# Designing a minibinder against LpqN

The target was lipoprotein LpqN from Psychromicrobium.

Target sequence: MTVSRFPSAQFPGFPSVSVEVPEGWLPRAVQDTLAAWVRPEESGEFASNLVLSITRLATPRSLAEATESIEQATSQLNEVELFDSVDVTLNGQDWHVHEYVFVHPQVGTLIQVMAVASIQSGEFTDTVQLTGSISPANQERDVDAVRDIIRSAEVTVYSA

Starting binder: MRPAYKITVKLTDELKEKLKEEVGIDDLEDAYIQFIIFRDEDIYLYPFQIYNGGEPIELDEEQYQLAFYLVMSVDGPDGEAEIEELDEQ

The predicted pose of the binder on its target:
């Protein structure tokens, strides 16, 4: 009997994403995300945050295809206004970053900065998303902070 | 019927230490992690449970999320595993 390992080529680990967060940002566990960082607010108001999500897909998907799908979803948001959309290479990884504002039905107006990468992990395609959410009250402080956190992102991909 | 896999991963001392330090899970003398890996349409899902002494341990939501990322990421410890393909019932 051959000893198997996990992770392995058949079941690779998820890409690891590390970021540098500024003072005042704390890691948190957030439902349906792999990782999150939050800038706590004393008043109980909406706290600026950045979340990491990874979706493992059975079929190949290029960054352009992942971007098209995500931008189509963004266009459906209530009263959305797109500010910027750009492809960048950050620390050796290609990302698509788009920024927009929309009206969330429960929270109100939110600014989002979303970075998307499409990563081949063995036979799988892993769509990696870093999504920053900021209320307009904190935009002067936290939009640039989120951009800097995303710019610091380093991705490690499973290698057998 | 969609294929599913059960993966049982024996905890190394290294992984036990990381679970203690990073998640706050202690006293893992005789422990395994068990994943059920299955495909929902095009997306793969990896629900898991940790067993100690043959019994599942209870994880709150924070512990579950931290443990999941620790075990699943490429930076996490790896371990000896047993892989079983499951049939649907």
């Amino acid at each position: 009997m051959t000893v198997s390992r996990f992770p392995s080529a058949q079941f690779p680990g998820f890409p690891s994403v590390s970021v540098e967060v500024p003072e005042g940002w704390l890691p948190r566990a957030v439902q349906d995300t792999l990782a999150a960082w939050v800038r706590p607010e004393e008043s109980g108001e909406f706290a600026s945050n950045l979340v990491l999500s990874i979706t493992r897909l059975a079929t190949p998907r290029s960054l352009a295809e992942a971007t098209e799908s995500i931008e189509q979803a963004t266009s459906q948001l209530n009263e959305v206004e797109l500010f910027d959309s750009v492809d960048v290479t950050l620390n050796g990884q290609d990302w698509h970053v788009h920024e927009y504002v929309f009206v969330h039905p429960q929270v109100g107006t939110l600014i989002q900065v979303m970075a998307v990468a499409s990563i081949q992990s063995g036979e799988f395609t892993d769509t990696v998303q870093l999504t920053g959410s900021i209320s307009p009250a904190n935009q002067e402080r936290d939009v640039d902070a989120v951009r800097d956190i995303i710019r610091s992102a380093e991705v490690t991909v499973y290698s057998a | 019927m969609r294929p599913a896999y059960k993966i049982t991963v024996k905890l190394t001392d290294e992984l036990k230490e990381k679970l203690k330090e990073e998640v706050g899970i202690d006293d893992l003398e005789d422990a395994y992690i068990q994943f059920i890996i299955f495909r929902d349409e095009d997306i793969y899902l990896y629900p898991f449970q940790i067993y100690n002494g043959g019994e599942p341990i209870e994880l709150d939501e924070e512990q579950y999320q931290l443990a999941f990322y620790l075990v699943m990421s490429v930076d996490g410890p790896d371990g000896e595993a047993e892989i079983e393909e499951l049939d649907e019932q």

All structures and binding outcomes here were computed predictions, with nothing measured at the bench.

## The aromatic patch and the strand at target Arg56

The first candidate, p.Tyr5Met + p.Ile7Leu + p.Val71Leu, was predicted to leave the binder less able to bind. Met5 still rested on the target's Phe11, but Leu7 reached only target Phe6, where Ile7 had touched both rings. Position 71 merely grazed Phe6 either way. Thinner coverage of Phe11 may have been the cost.

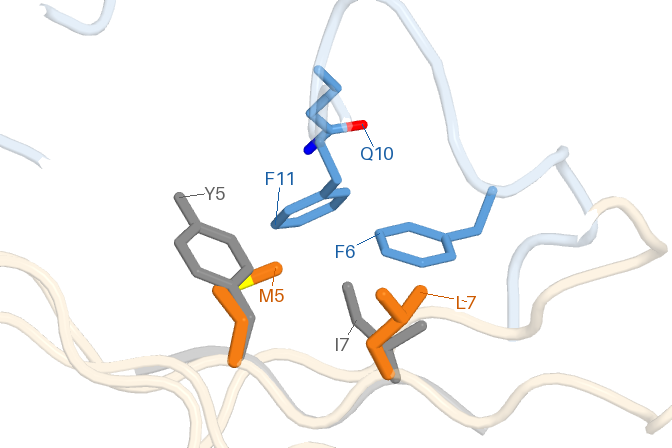
Binder mutations p.Ile7Leu and p.Tyr5Met by target Phe6, Gln10 and Phe11, with old side chains gray, new ones orange and target residues blue. Each close-up shows one of several predicted models, with close polar atoms joined by dashes; the text goes by what most predictions agree on, which may be fewer bonds.

Next, p.Arg39Gln + p.Asp42Ala + p.Tyr46His + p.Glu61Asp greatly weakened predicted binding. The complex could not be modelled reliably. In the parent sequence, Asp42 had hydrogen-bonded to target Ala58 and Thr59, and Tyr46 to target Arg56, while Arg39 and Glu61 had touched target Ala58 and Gln31. Alanine has no polar side chain to offer, though any of the four mutations could have contributed.

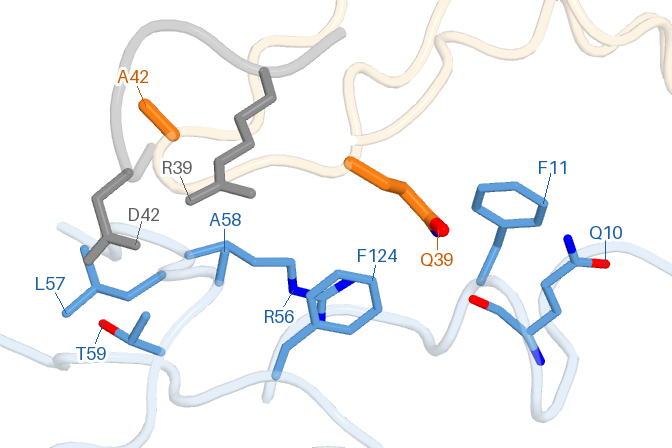
Mutations p.Asp42Ala and p.Arg39Gln, overlaid on the parent's pose near target Arg56 to Thr59.

For p.Asp42Lys + p.Tyr69Phe, predicted affinity was severely compromised. Again, no trustworthy placement emerged. Lysine reversed the charge beside target Thr59, and phenylalanine lacked the hydroxyl with which Tyr69 had presumably bonded to the backbone of target Val17. Either loss could have mattered.

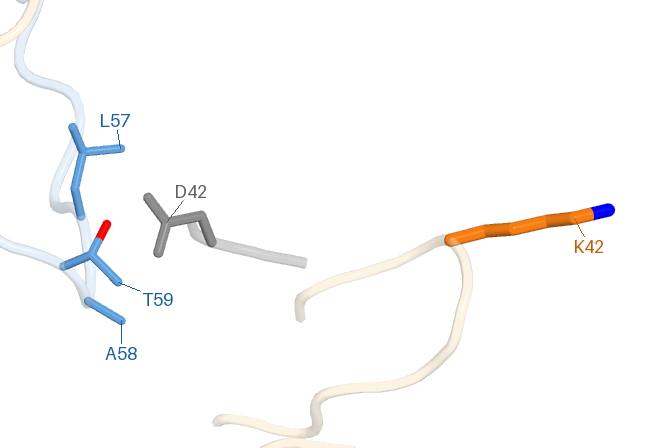
Mutation p.Asp42Lys, overlaid on the parent's pose beside target Leu57, Ala58 and Thr59.

## The binder's second helix and neighboring strands

With p.Phe35Leu + p.Ile37Val + p.Val74Pro applied, predicted binding was enhanced, and this became the parent sequence. The smaller Leu35 and Val37 kept their contacts with target Phe6 and Phe11. Pro74, which has no backbone NH, gave up a hydrogen bond to target Phe14 but nestled against Phe14 and Pro15. Binder Asp78 also gained a backbone bond to Phe6. Proline's rigid ring may have suited this loop, but its effect was not isolated.

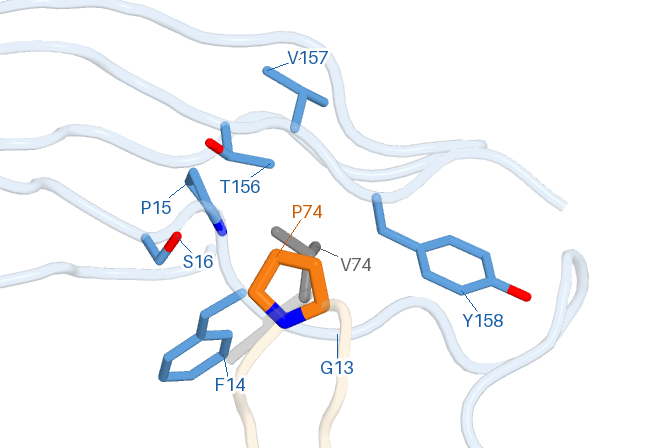
Mutation p.Val74Pro among target Gly13 to Ser16 and Thr156 to Tyr158.

As far as modelled binding went, p.Leu11Val + p.Tyr44Ile + p.Tyr69Asn + p.Val71Ile was beneficial, and all four were carried forward. Ile44 preserved tyrosine's backbone bond to target Arg56 and its packing against Arg56, Ala58 and Phe124, so an aromatic ring appeared unnecessary. Asn69 bonded to the backbone of target Leu34 in place of Val17. Val11 and Ile71 had little or no target contact, while the binder's Asp42 gained a salt bridge to target Arg61.

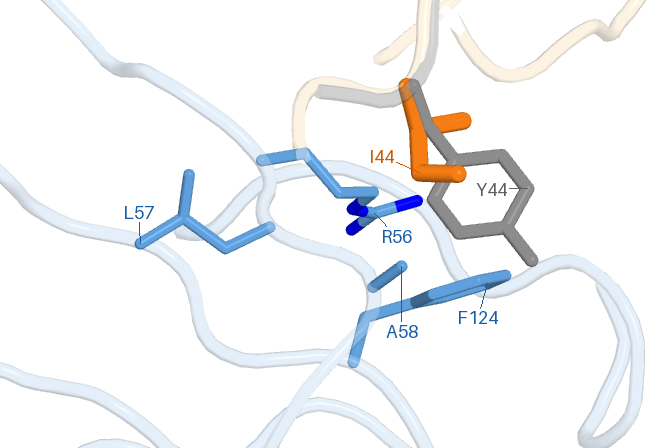
Mutation p.Tyr44Ile against target Arg56, Leu57, Ala58 and Phe124.

The model suggested that p.Asp42Glu + p.Ile44Gln + p.Tyr46Phe + p.Pro77Ile left affinity far lower. Glu42, one carbon longer than aspartate, kept only the salt bridge to target Arg61. Gln44 lost both the backbone pairing with target Arg56 and the surrounding packing. Phe46 could not hydrogen-bond to Arg56, and Ile77 touched target Phe6 but no longer Pro7. The right charge at position 42 was apparently not enough to hold this edge together.

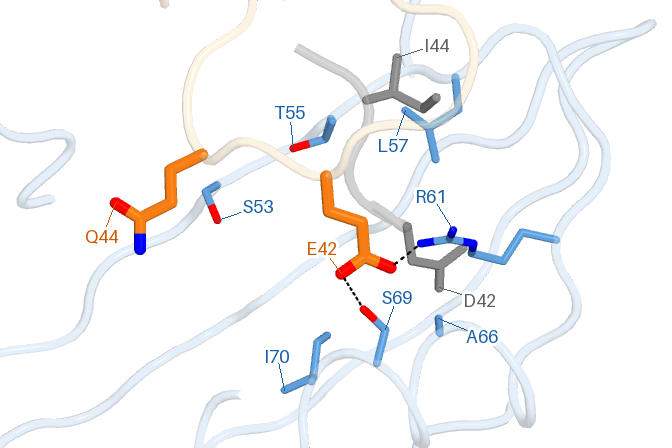
Mutations p.Asp42Glu and p.Ile44Gln near target Thr55, Leu57 and Arg61, with the parent laid onto the new pose.

## Around target Ala58 and Phe124

The p.Phe38Tyr + p.Arg39Gln candidate was predicted to bind better and became the parent sequence. Position 38 had no lasting target contact, and Gln39 leaned on target Ala58 as arginine had. The gains lay elsewhere: binder Arg2 reached target Glu123 and Phe124, and binder Tyr46 regained target Phe14. Removing a positive charge may have let Arg2 approach.

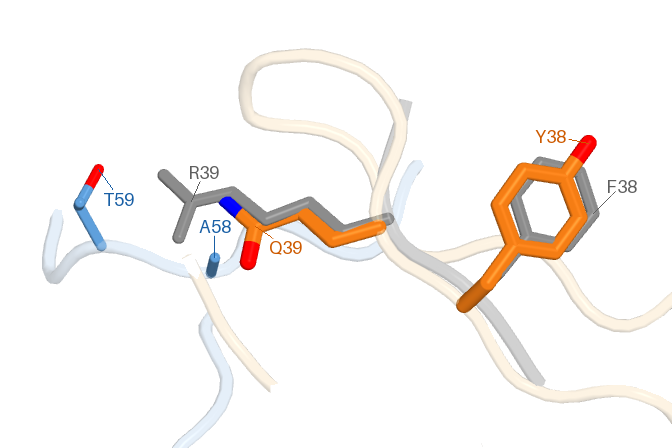
Mutations p.Arg39Gln and p.Phe38Tyr with target Ala58 and Thr59.

In the model, p.Arg2Asn + p.Ser73Glu left binding about as it was, so the parent sequence stayed. Asn2 lost all of arginine's contacts, including the salt bridge to target Glu123, while position 73 only brushed target Pro7, Gly13 and Phe14 before and after. Arg2's contacts thus seemed dispensable, unless Glu73 somehow compensated.

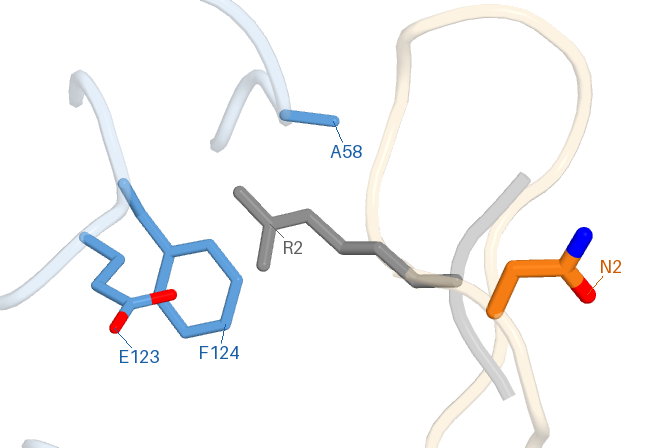
Mutation p.Arg2Asn beside target Ala58, Glu123 and Phe124.

## The two strand pairings

Predicted affinity for p.Ile44Glu + p.Asn69Ala + p.Ile71Met + p.Ala81His was badly compromised. No dependable complex was obtained. Glutamate put a charge where Ile44 had packed against target Ala58 and Phe124, and alanine removed the amide that had bonded to target Leu34. Histidine added bulk where Ala81 had paired with target Ser4, and position 71 had been peripheral. The blame could not be divided.

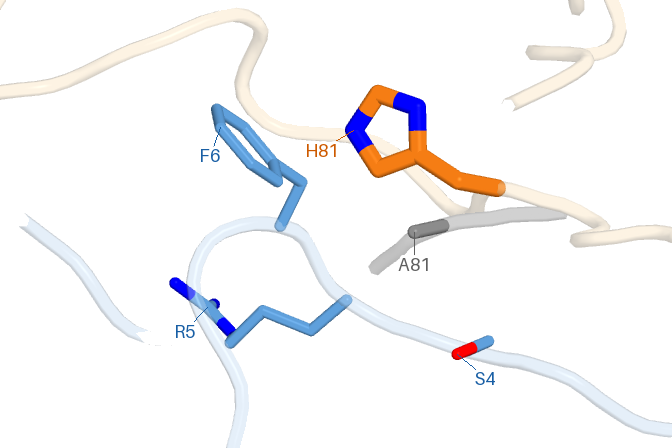
Mutation p.Ala81His by target Ser4, Arg5 and Phe6.

With p.Val37Tyr + p.Ile44Glu, computed binding was sharply reduced. Tyr37 reached further than valine, adding target Phe6 and Phe124 and hydrogen bonds to Pro12 and Arg56. Glu44, however, touched only target Thr55. Binder Ile43 took over the backbone bond to Arg56, and binder Asp42 lost its pairing with Ala58. The strand seemed to have slipped out of register, which tyrosine's extra contacts did not offset.

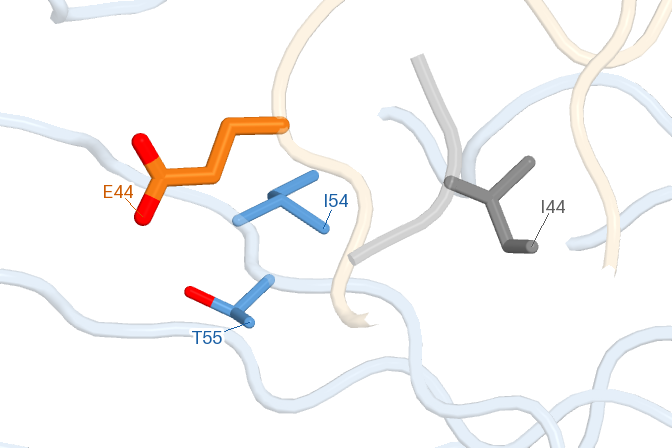
Mutation p.Ile44Glu near target Ile54 and Thr55, with the parent laid onto the new pose.

For predicted binding, p.Asp42Leu + p.Ile44Gln + p.Phe68Met + p.Pro77Glu was highly detrimental. Leu42 lost the polar links to target Ala58, Thr59 and Arg61. It and binder Ile43 now paired with target Arg56, leaving Gln44 almost without contact. Met68 and Glu77 only skimmed target Phe14 and Phe6, where their predecessors had packed. A polar residue at 44 had again accompanied a shifted strand.

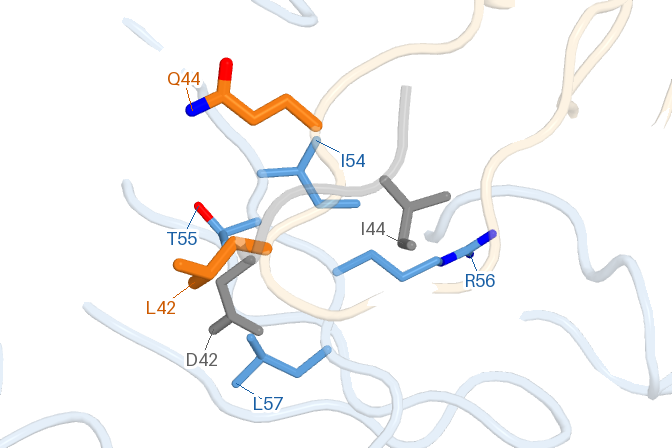
Mutations p.Asp42Leu and p.Ile44Gln along target Ile54 to Leu57, with the parent laid onto the new pose.

It appeared from the prediction that p.Tyr46Arg + p.Leu66His + p.Asp78Asn left affinity much lower. Arg46 lost tyrosine's hold on target Phe14 and Arg56, perhaps repelled by the latter's like charge. His66 left target Ala29, which leucine had covered. Neutral Asn78 kept its backbone bonds but traded the salt bridge to target Arg5 for a hydrogen bond.

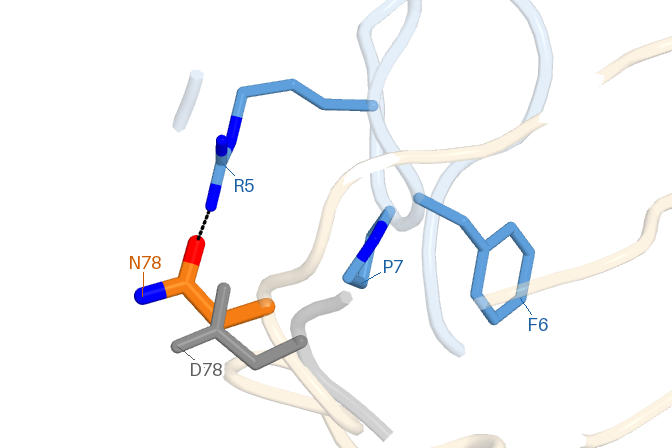
Mutation p.Asp78Asn beside target Arg5, Phe6 and Pro7.

## Along the target's N-terminal strand

The p.Leu15Phe + p.Pro56Glu + p.Glu80Val candidate was expected to bind better and became the parent sequence. Binder positions 15 and 56 made no stable contact with the target, and Val80 only brushed target Val3, Ser4 and Arg5, whereas glutamate had packed against Val3. The contacts did not explain the gain.

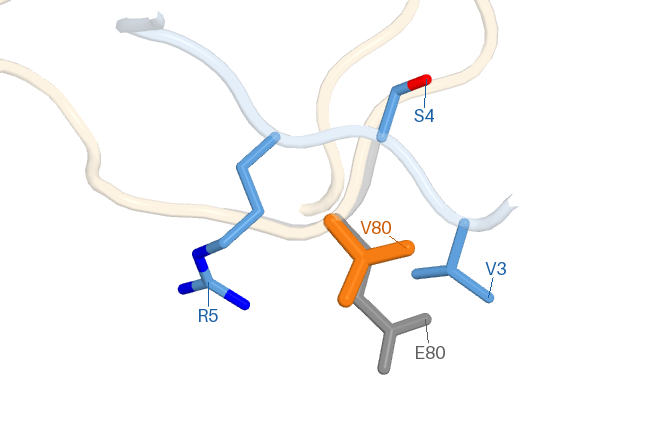
Mutation p.Glu80Val alongside target Val3, Ser4 and Arg5.

Introducing p.Glu61Val + p.Ile71Met + p.Ala81Met weakened predicted binding. Positions 61 and 71 remained marginal, but Met81 lost alanine's backbone bond to target Ser4 and its contact with Arg5. Binder Gln65 and Leu66 also let go of target Asp32 and Ala29. The longer side chain at 81 may have fitted poorly against the target strand.

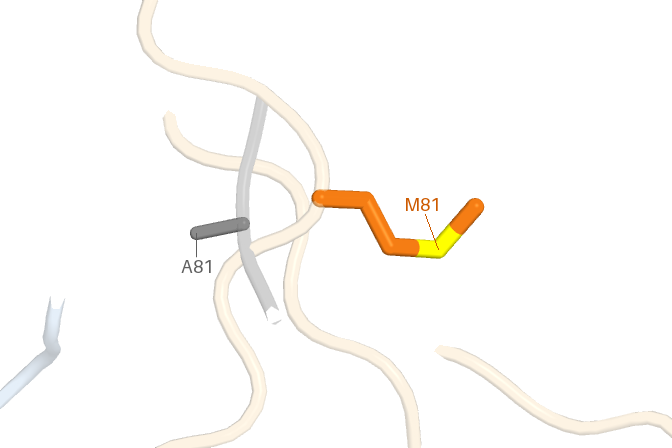
Mutation p.Ala81Met, with the parent laid onto the new pose and no target residue close enough to draw.

Modelled affinity for p.Tyr32Glu + p.Gly79Ala + p.Val80Glu was essentially unaltered, and the parent sequence was kept. Position 32 stayed clear of the target, Ala79 retained glycine's backbone bond to target Phe6, and Glu80 packed against target Val3 again. The pairing seemed to tolerate an added methyl group at 79.

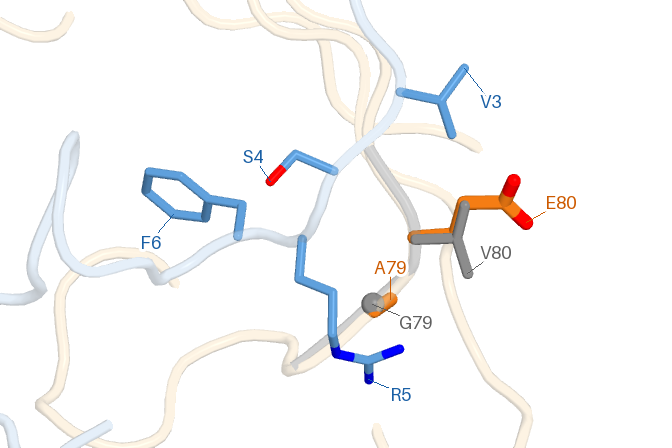
Mutations p.Gly79Ala and p.Val80Glu along target Val3 to Phe6.

With p.Glu61Tyr + p.Ala81Val, predicted binding was reduced. Tyr61 packed against target Gln31, which glutamate had only grazed, and Val81 kept the bond to target Ser4 while touching more of that strand. Yet binder Gln65, Leu66 and Ile83 lost contacts with target Asp32, Ala29 and Ser4. The added bulk may have nudged these neighbors away.

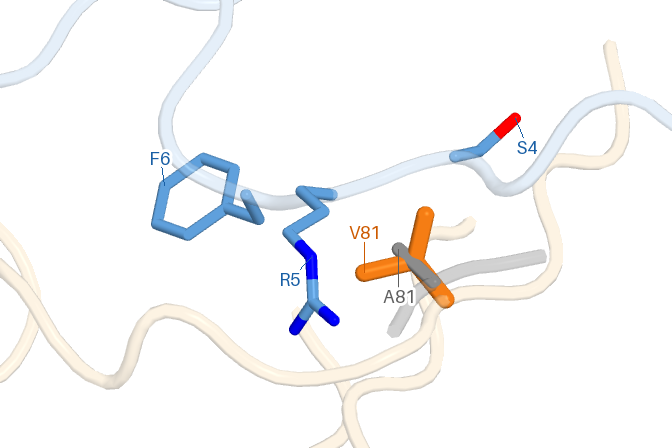
Mutation p.Ala81Val against target Ser4, Arg5 and Phe6.

## The whole interface

The best design was the candidate that added p.Leu15Phe + p.Pro56Glu + p.Glu80Val to the three earlier accepted sets. It was predicted to bind far better than the starting binder, with a confidently modelled interface.

Final binder: MRPAYKITVKVTDEFKEKLKEEVGIDDLEDAYIQLIVYQDEDIILYPFQIYNGGEEIELDEEQYQLAFNLIMSPDGPDGVAEIEELDEQ

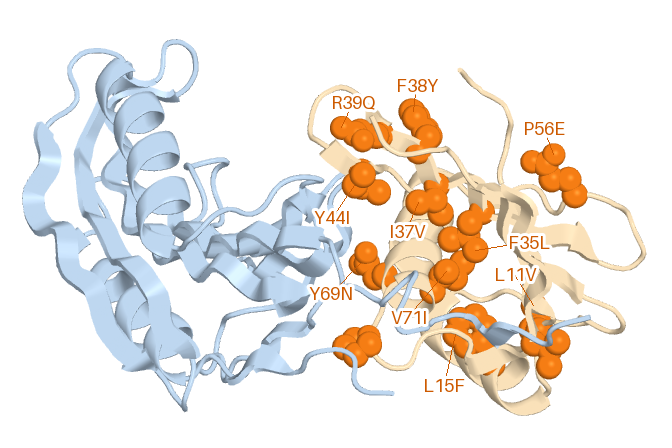
The final complex, with the target pale blue, the binder pale orange and side chains that differ from the start as orange spheres.

The predictions favored two backbone pairings flanking a hydrophobic patch. Along target Arg56 to Thr59, they favored a short, hydrogen-bonding Asp42, a hydrophobic residue such as Ile44, and Tyr46, which both packed and hydrogen-bonded. Along target Ser4 to Phe6, they favored acidic Asp78 facing Arg5, glycine or alanine at 79, and a small Ala81.

Between these, target Phe6, Phe11 and Phe14 were best covered by nonpolar or aromatic binder residues, including Tyr5, Ile7, Leu35, Phe68 and Met72, with Pro74 against the adjoining loop. On the helix, the favored design set Leu66 against target Ala29 and Asn69 against the backbone of target Leu34.

The predictions argued against replacing Asp42 or Tyr46, putting glutamine or glutamate at 44, or enlarging Ala81, although each was tested only alongside other mutations. Extra contacts at one position counted for less, it seemed, than keeping the strands in register and the helix seated.